Side-chain changes in a minibinder for a bacterial very short patch repair endonuclease

The target is the very short patch repair endonuclease, with this sequence: MSETRSKRHPELVRDEATSKRLGRVRQRDTGPELIVRRMLHGLGGRYRRSSKKLPGSPDIVNWSRRWAVFVHGCFWHWHNDCGRASVPKRNRAFWLAKLNANRRRDCRVIADLEALGFRTMVLWECEIEERPLDVERKLSRFLARVAR

The starting binder is a 91-residue miniprotein: QKKETIIDLTKLSKKDKEKLKKAVEYAKKTGAFADVEGDELFLTYEKDGKKKWLYLSKNGNVKISEYEFPPFIAGNATLEITDDKLKVTIQ

Predicted starting complex, target first:
């Protein structure tokens, strides 16, 4: 028996598990995030890890060109029309309140970044894992747009 | 059952009030969906066939964007605005 390749990138899964073990309350270096970073390197997109107090603390940012990319987990950010974002039936009122609060926070973060002159893009984990060529094309177009 | 919330606009600059007034005009024509938390407003509407959302921050800043995020919807909203208040009635 074997696991499907599309949902598991062995090197990226190992990196994610290691990151969780070393910094459990931080959600950095996830599998999808590492995939996006690899796409950026292949596209010649230069980025930095942000240590400044940017809204939402995006790990994928370019200060000089003023752009940021968010990698969103579909459940936690309640991706619209996505099978990974089903609201749990148990304790449903709690989950609806929490997921709506997450959506409000996401809106605040993006609005604040754009007020600082940043161009933003959100990439969803499902797209990254299931349609990586489509994501790479979106990212390439985004990089071309923000280079101007 | 109607649910009414009054948002204080006295913190807004005149420029941001103008942005908000224009968005309310579009929202009245296309149907508005809103969510409110304290003095924060999350409003969706359409302009020229494009879906927009407006965020009014607790600090009185108005930001308008086109995003893939689904709109916040507590419900269909009726909006009434003056210089210092926005009344949001959610059905």
């Amino acid at each position: 028996m074997s696991e499907t390749r599309s949902k598991r990138h062995p090197e990226l899964v190992r990196d994610e598990a290691t990151s969780k073990r070393l910094g459990r309350v931080r959600q950095r270096d996830t599998g999808p995030e590492l995939i996006v970073r690899r796409m950026l390197h292949g596209l010649g997109g230069r980025y930095r890890r942000s240590s400044k107090k940017l809204p939402g603390s995006p790990d994928i940012v370019n200060w000089s060109r003023r752009w940021a990319v968010f990698v969103h987990g579909c459940f936690w950010h309640w991706h619209n029309d996505c099978g990974r974002a089903s609201v749990p039936k148990r304790n449903r009122a709690f989950w609806l309140a929490k997921l709506n609060a997450n959506r409000r926070r996401d809106c605040r973060v993006i609005a604040d970044l754009e007020a600082l002159g940043f161009r933003t893009m959100v990439l969803w984990e499902c797209e990254i894992e299931e349609r990586p060529l489509d994501v790479e094309r979106k990212l390439s177009r985004f990089l071309a747009r923000v280079a101007r | 059952q109607k649910k009414e919330t009054i948002i204080d606009l006295t913190k807004l600059s005149k420029k941001d009030k103008e942005k908000l007034k224009k968005a309310v005009e579009y929202a009245k024509k296309t149907g508005a969906f809103a969510d409110v938390e304290g003095d924060e407003l999350f409003l969706t509407y359409e302009k020229d066939g494009k879906k927009k959302w407006l965020y009014l921050s607790k600090n009185g800043n108005v930001k308008i964007s086109e995003y893939e995020f689904p709109p916040f919807i507590a419900g269909n909203a009726t909006l009434e605005i003056t210089d210092d208040k926005l009344k949001v009635t959610i059905q």

All structures and binding outcomes here are computed predictions, and none comes from an experiment.

The first variant, Asp35Asn + Ser65Thr, ranks far worse than the starting design, which serves as the reference. In the reference, binder Asp35 forms a salt bridge with target Arg104, and binder Ser65 hydrogen bonds to target Glu114. Asparagine removes the charge, while threonine keeps the hydroxyl but adds a methyl group. The variant cannot be placed reliably on the target, and either change could be responsible.

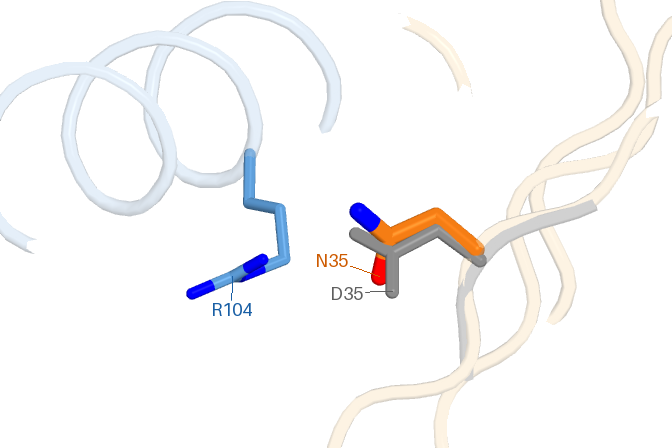
Asp35Asn near target Arg104, with the variant laid onto the reference pose, the old side chain gray, the new one orange and target residues blue. Here and below, any dashes link polar atoms that lie close in one sampled model; a bond that most other predictions lack is treated as absent in the text.

Phe42Val + Glu68Tyr is a poorer predicted binder than the reference. Phe42 extends from a binder strand to lie against target Arg104 and Cys107, whereas the loop residue Glu68 only grazes target Trp124. Valine may be too short to replace the ring, but the variant's binding geometry is uncertain and the tyrosine could also contribute.

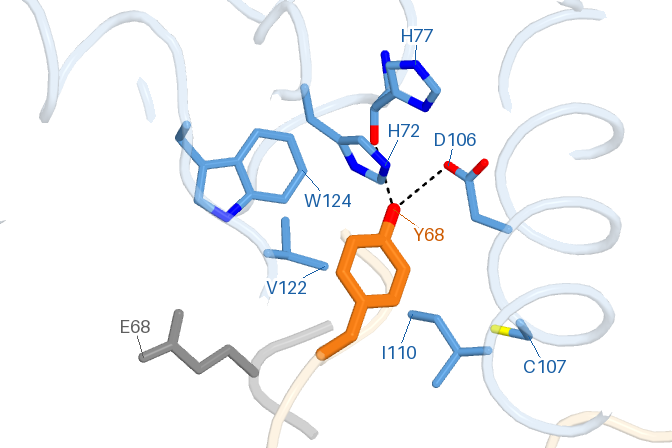
Glu68Tyr with target His72, His77, Asp106, Cys107, Ile110, Val122 and Trp124.

Pro70Glu is predicted to be harmless, ranking about level with the reference. The proline, in a binder loop, rests against target Arg103. The glutamate only brushes Arg103 and nearby Asn80, with no salt bridge despite the complementary charge. The proline's contact seems dispensable here, and the reference is unchanged.

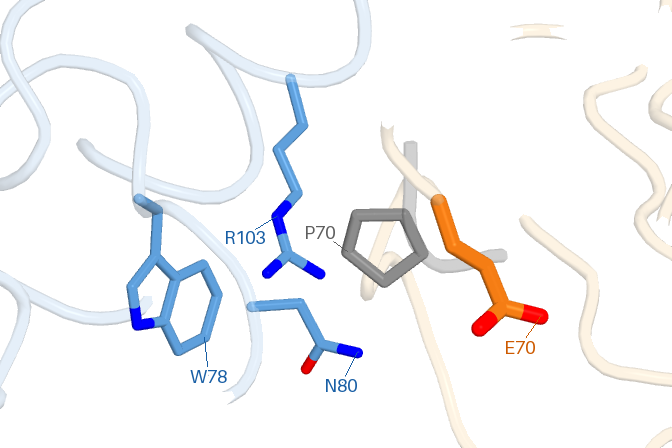
Pro70Glu with target Trp78, Asn80 and Arg103.

Phe42Leu + Trp53Tyr + Lys63Arg comes out far behind in the prediction. These strand positions face the target's helical surface: Phe42 meets Arg104 and Cys107, Trp53 also covers Cys107, and Lys63 lies across Ala111 and Ala115 while pairing with Asp112. No dependable complex emerges. The changes look conservative, but shrinking both aromatics together may leave Cys107 poorly covered.

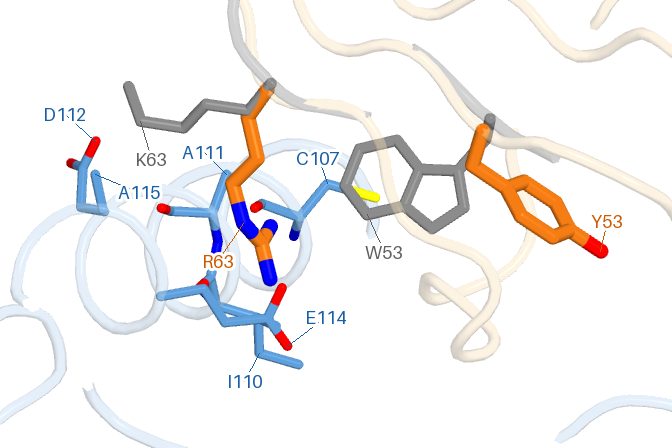
Lys63Arg and Trp53Tyr laid onto the reference pose, with target Cys107, Ile110, Ala111, Asp112, Glu114 and Ala115.

With Tyr67Trp + Phe72Glu, the design ranks far worse. In the reference loop, Tyr67 leans on target Glu114, and Phe72 on target Arg103 and Cys107. The variant enlarges one ring and replaces the other with a charge, and its position on the target becomes unclear. Crowding at 67 and lost nonpolar contact at 72 are both plausible causes.

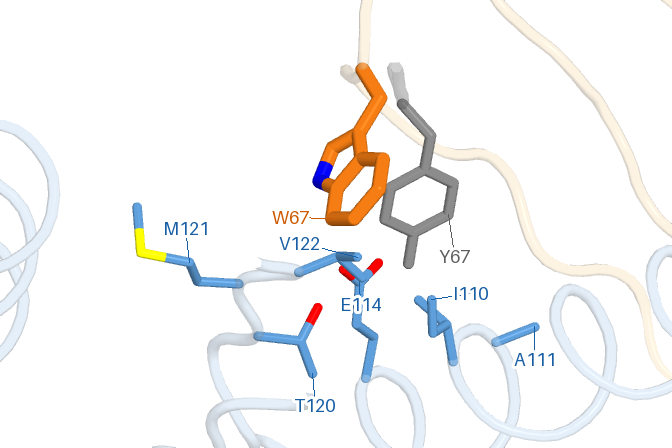
Tyr67Trp laid onto the reference pose, with target Ile110, Ala111, Glu114, Thr120, Met121 and Val122.

Glu40Asp + Lys63Glu + Pro70Tyr is predicted to be very harmful and yields no trustworthy binding mode. Binder Glu40 normally lies along target Arg108 and forms a salt bridge with it, which a shorter aspartate may struggle to keep. Glutamate at 63 puts a negative charge where lysine paired with target Asp112, and tyrosine replaces the proline beside target Arg103. Their separate effects are unknown.

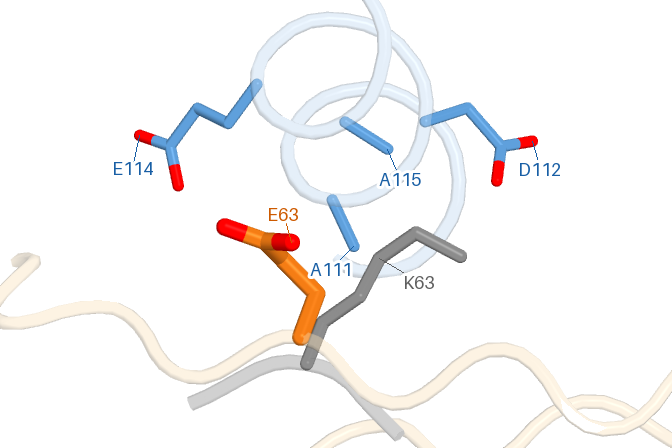
Lys63Glu with target Ala111, Asp112, Glu114 and Ala115.

Lys63Val is a better predicted binder and becomes the reference. Valine keeps the contact with target Ala111 but gives up Ala115 and the salt bridge to Asp112. Elsewhere, binder Tyr67 gains contact with target Val122. Valine favors strands and offers a compact nonpolar surface to the alanine, which may be worth more than an ion pair made by a flexible lysine.

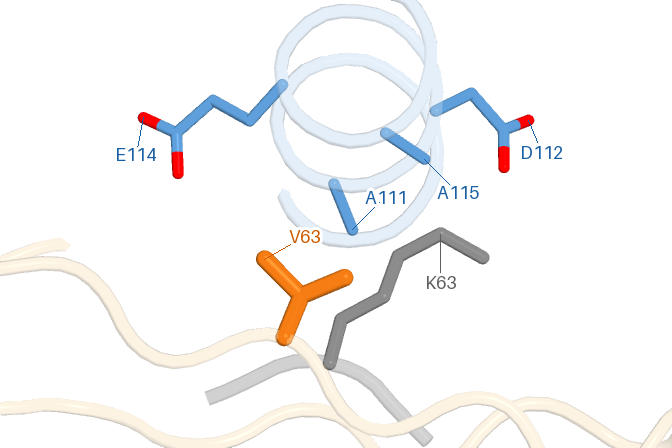
Lys63Val with target Ala111, Asp112, Glu114 and Ala115.

Glu40Tyr + Ser65Lys ranks far worse than this new reference. Tyrosine cannot reproduce Glu40's salt bridge with target Arg108. Lysine could in principle pair with target Glu114, but it is much longer than the serine that hydrogen bonds there. The modelled complex is too uncertain to show which matters more.

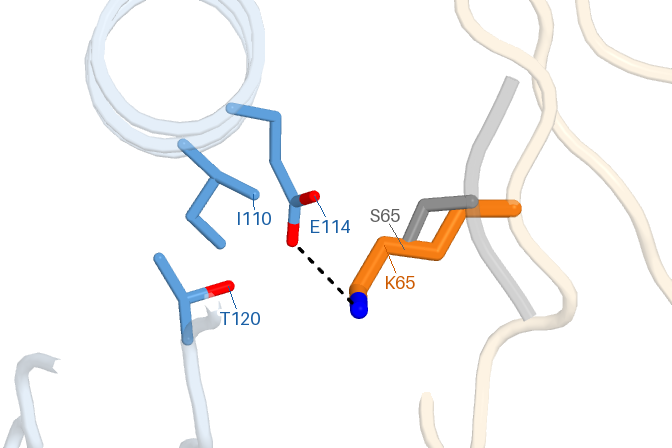
Ser65Lys with target Ile110, Glu114 and Thr120.

Pro70Tyr + Phe72Trp comes out about even in the prediction and is not kept. Both original residues sit against target Arg103. The new tyrosine only skims target Cys107 and Trp124, and the tryptophan skims Asn80 and Arg103, while binder Phe69 gains contact with target Val122. The loop appears to accommodate larger rings without making much use of them.

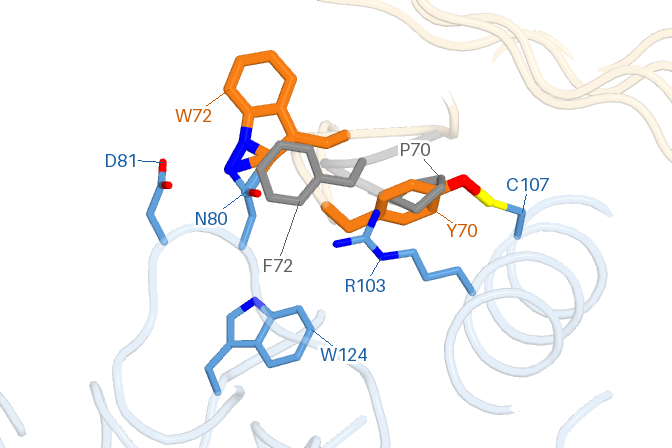
Phe72Trp and Pro70Tyr with target Asn80, Asp81, Arg103, Cys107 and Trp124.

Tyr67Asp + Pro71Leu is a much poorer predicted binder, with no well-defined placement. Aspartate removes the ring resting on target Val122 and brings a negative charge near target Glu114. Binder Pro71 has only slight contact with target Trp78, Asn80 and Arg103, but may help shape the loop. Repulsion or a looser loop could explain the result.

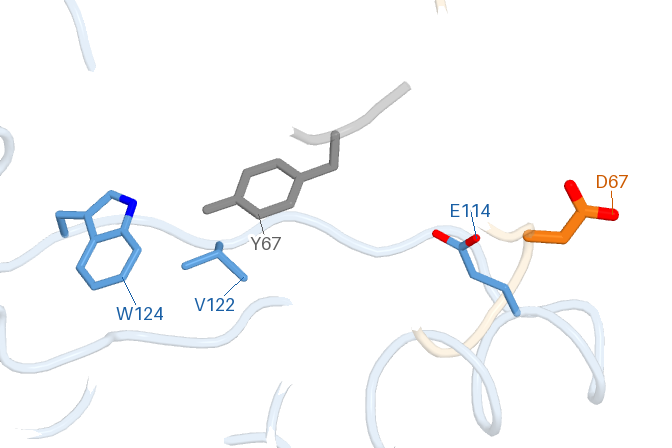
Tyr67Asp laid onto the reference pose, with target Glu114, Val122 and Trp124.

Phe69Tyr + Pro70Asn + Phe72Tyr ranks about the same as the reference, which stays. Phe69 lies against target Asp106 and Cys107, and the other two against Arg103. Their more polar replacements make only glancing contact, with Asp106, Asn80 and Arg103 respectively. The contacts do not explain why this looser fit costs so little.

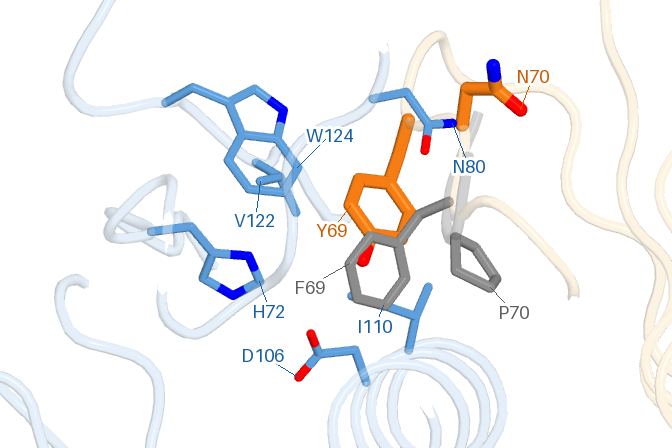
Phe69Tyr and Pro70Asn, with the old binder laid onto the new pose, beside target His72, Asn80, Asp106, Ile110, Val122 and Trp124.

Asp35Asn, now on its own, is predicted to be harmful. The salt bridge to target Arg104 disappears, and the asparagine finds no lasting partner on the target. An amide of nearly the same shape does not stand in for the carboxylate, which suggests that the charge is useful in this reference.

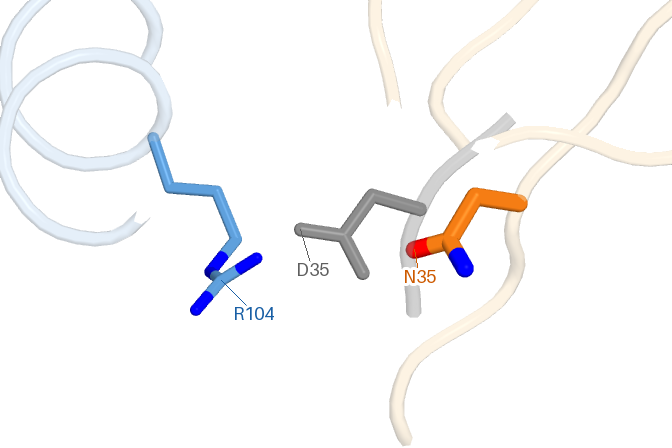
Asp35Asn with target Arg104.

Glu37Tyr is predicted to be harmless, though it offers no gain and is not carried forward. On the same binder strand as Asp35, Glu37 forms salt bridges with target Arg104 and Arg108. Tyrosine loses these but still lies against Arg104. An aromatic ring can sit well along an arginine, which may offset the lost charge.

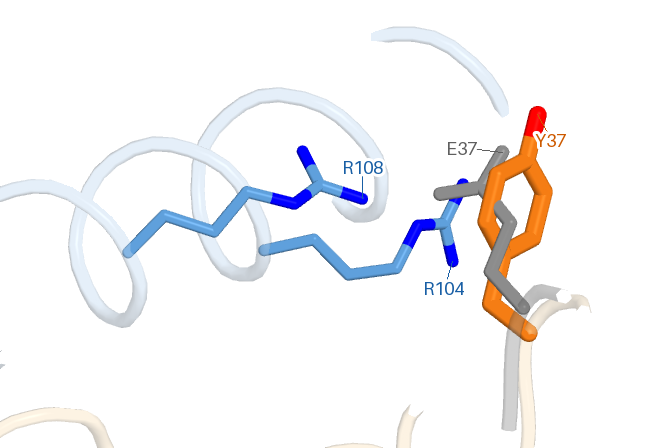
Glu37Tyr with target Arg104 and Arg108.

Tyr67Thr + Phe72Ile + Ile73Leu comes out far ahead in the prediction and becomes the reference. Where Tyr67 rested on target Val122, threonine nestles against Ile110 and hydrogen bonds to Glu114 and to both the side chain and backbone of Thr120. Binder Ile72 trades phenylalanine's contact with target Arg103 for a light touch on Cys107. Leu73 settles against target Trp78 and Arg103, where isoleucine only grazed the arginine, and binder Pro70 gains contact with target Trp124. The new hydrogen bonds and the better seated loop are both likely contributors, but no change is tested alone.

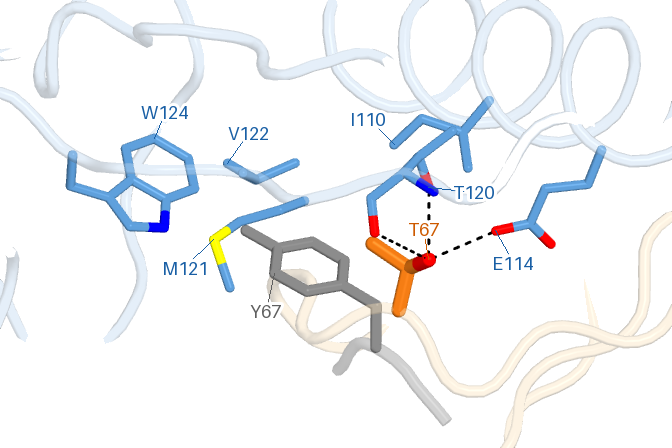
Tyr67Thr with target Ile110, Glu114, Thr120, Met121, Val122 and Trp124.

Phe42Tyr + Tyr55Asp ranks far worse, and the prediction settles on no reliable arrangement. Binder Phe42 now lies against target Arg104, Cys107 and Arg108, and its strand neighbor Tyr55 covers Arg108 and Ala111. Aspartate might seem a good partner for the arginine, but it removes a broad contact surface. The added hydroxyl at 42 may also be hard to bury.

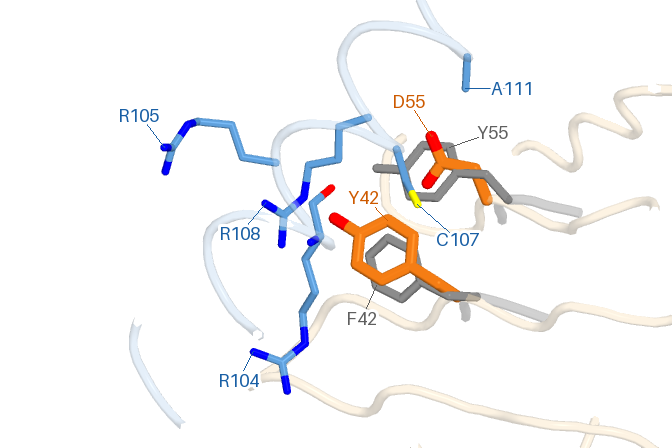
Phe42Tyr and Tyr55Asp laid onto the reference pose, with target Arg104, Arg105, Cys107, Arg108 and Ala111.

Glu40Leu is predicted to be very harmful. Leucine could still lie along target Arg108, but it cannot form the glutamate's salt bridge, and the binder no longer has a clear position on the target. This single change points to a need for glutamate's charge and reach, consistent with the earlier combinations containing aspartate or tyrosine here.

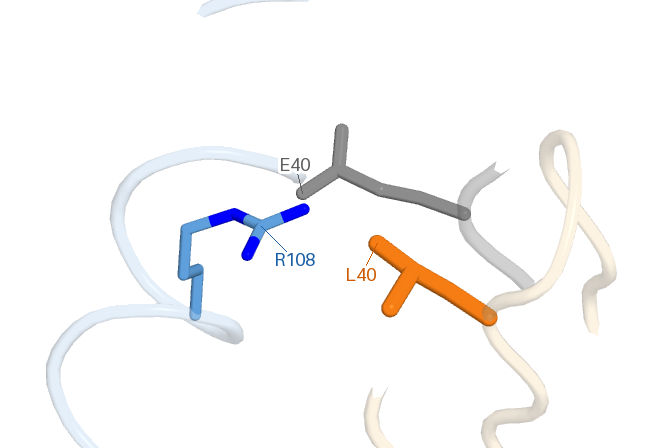
Glu40Leu with target Arg108.

Thr67His + Phe69Val + Leu73Met is a far poorer predicted binder. Histidine loses threonine's hydrogen bonds and its fit against target Ile110, only brushing Glu114, Thr120 and Met121. Valine gives up Phe69's close contact with target Asp106, Cys107 and Ile110, while methionine leaves Trp78 and merely grazes Arg103. Binder Trp53 also loses contact with target Ala111. The loop seems to loosen at all the changed positions together.

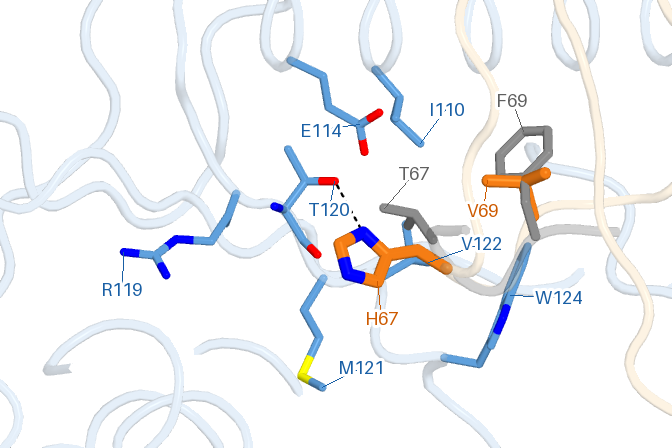
Thr67His and Phe69Val with target Ile110, Glu114, Arg119, Thr120, Met121, Val122 and Trp124.

Asp35Ala + Phe69Leu ranks better and becomes the reference. Alanine gives up the salt bridge to target Arg104 and makes no persistent contact. Leucine keeps phenylalanine's contacts with target Asp106 and Cys107, though not Ile110. Binder Ile72 now fits against target Arg103, Arg104 and Cys107, while Leu73 loses its contact with Arg103. Since losing the same salt bridge was harmful with asparagine, the repacked loop may be compensating, or alanine may simply suit the position better than an amide. Neither change can be credited separately.

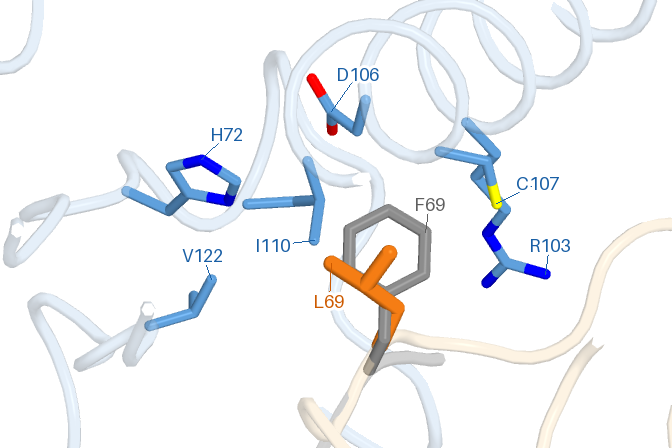
Phe69Leu with target His72, Arg103, Asp106, Cys107, Ile110 and Val122.

This last reference is the best design overall. It carries Asp35Ala + Lys63Val + Tyr67Thr + Phe69Leu + Phe72Ile + Ile73Leu, ranks far better than the start, and has a confidently predicted interface.

Its sequence is: QKKETIIDLTKLSKKDKEKLKKAVEYAKKTGAFAAVEGDELFLTYEKDGKKKWLYLSKNGNVVISETELPPILAGNATLEITDDKLKVTIQ

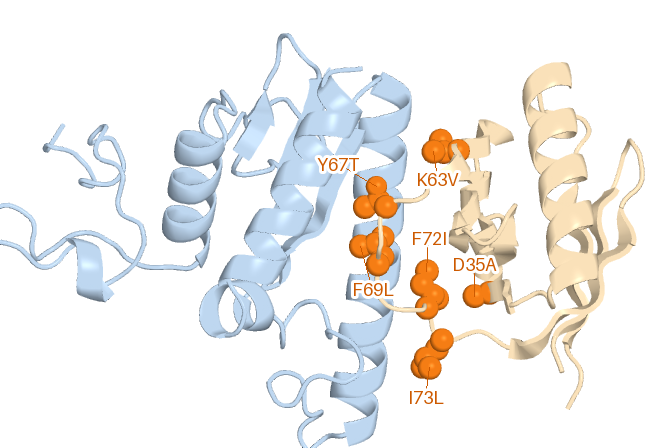
The whole final complex, with the target pale blue, the binder pale orange and side chains that differ from the start as orange spheres.

The predictions favor a binder that covers the target's helical face from Arg103 to Glu114 with nonpolar side chains and a few well-placed polar ones. On the binder's strands, Glu40 pairing with target Arg108 is the clearest requirement. Charges near target Arg104 are more negotiable: Glu37 tolerates tyrosine, and the best design does without Asp35. Binder Phe42, Trp53 and Tyr55 cover the target surface around Cys107, Arg108 and Ala111, and every variant altering them ranks worse, though always with several changes at once. At 63, a compact valine against target Ala111 is preferred to lysine.

Near target Glu114 and Thr120, the predictions favor small hydroxyl side chains, with serine at binder position 65 and threonine at 67. In the rest of the loop, the best design uses aliphatic residues. Leu69 meets target Asp106 and Cys107, Ile72 meets Arg103, Arg104 and Cys107, and Leu73 reaches Asn100. Binder Pro70 and Pro71 lie against target Asn80, with Pro70 also contacting Arg103 and Trp124, and the backbone of Pro71 hydrogen bonding to Arg103.

The predictions argue for avoiding replacement of Glu40, asparagine at 35, and changes that thin out the aromatic cover on the strands. Bulky or charged replacements at 65 and 67 appear only in combinations that rank far worse, and larger rings at 70 and 72 bring no predicted gain.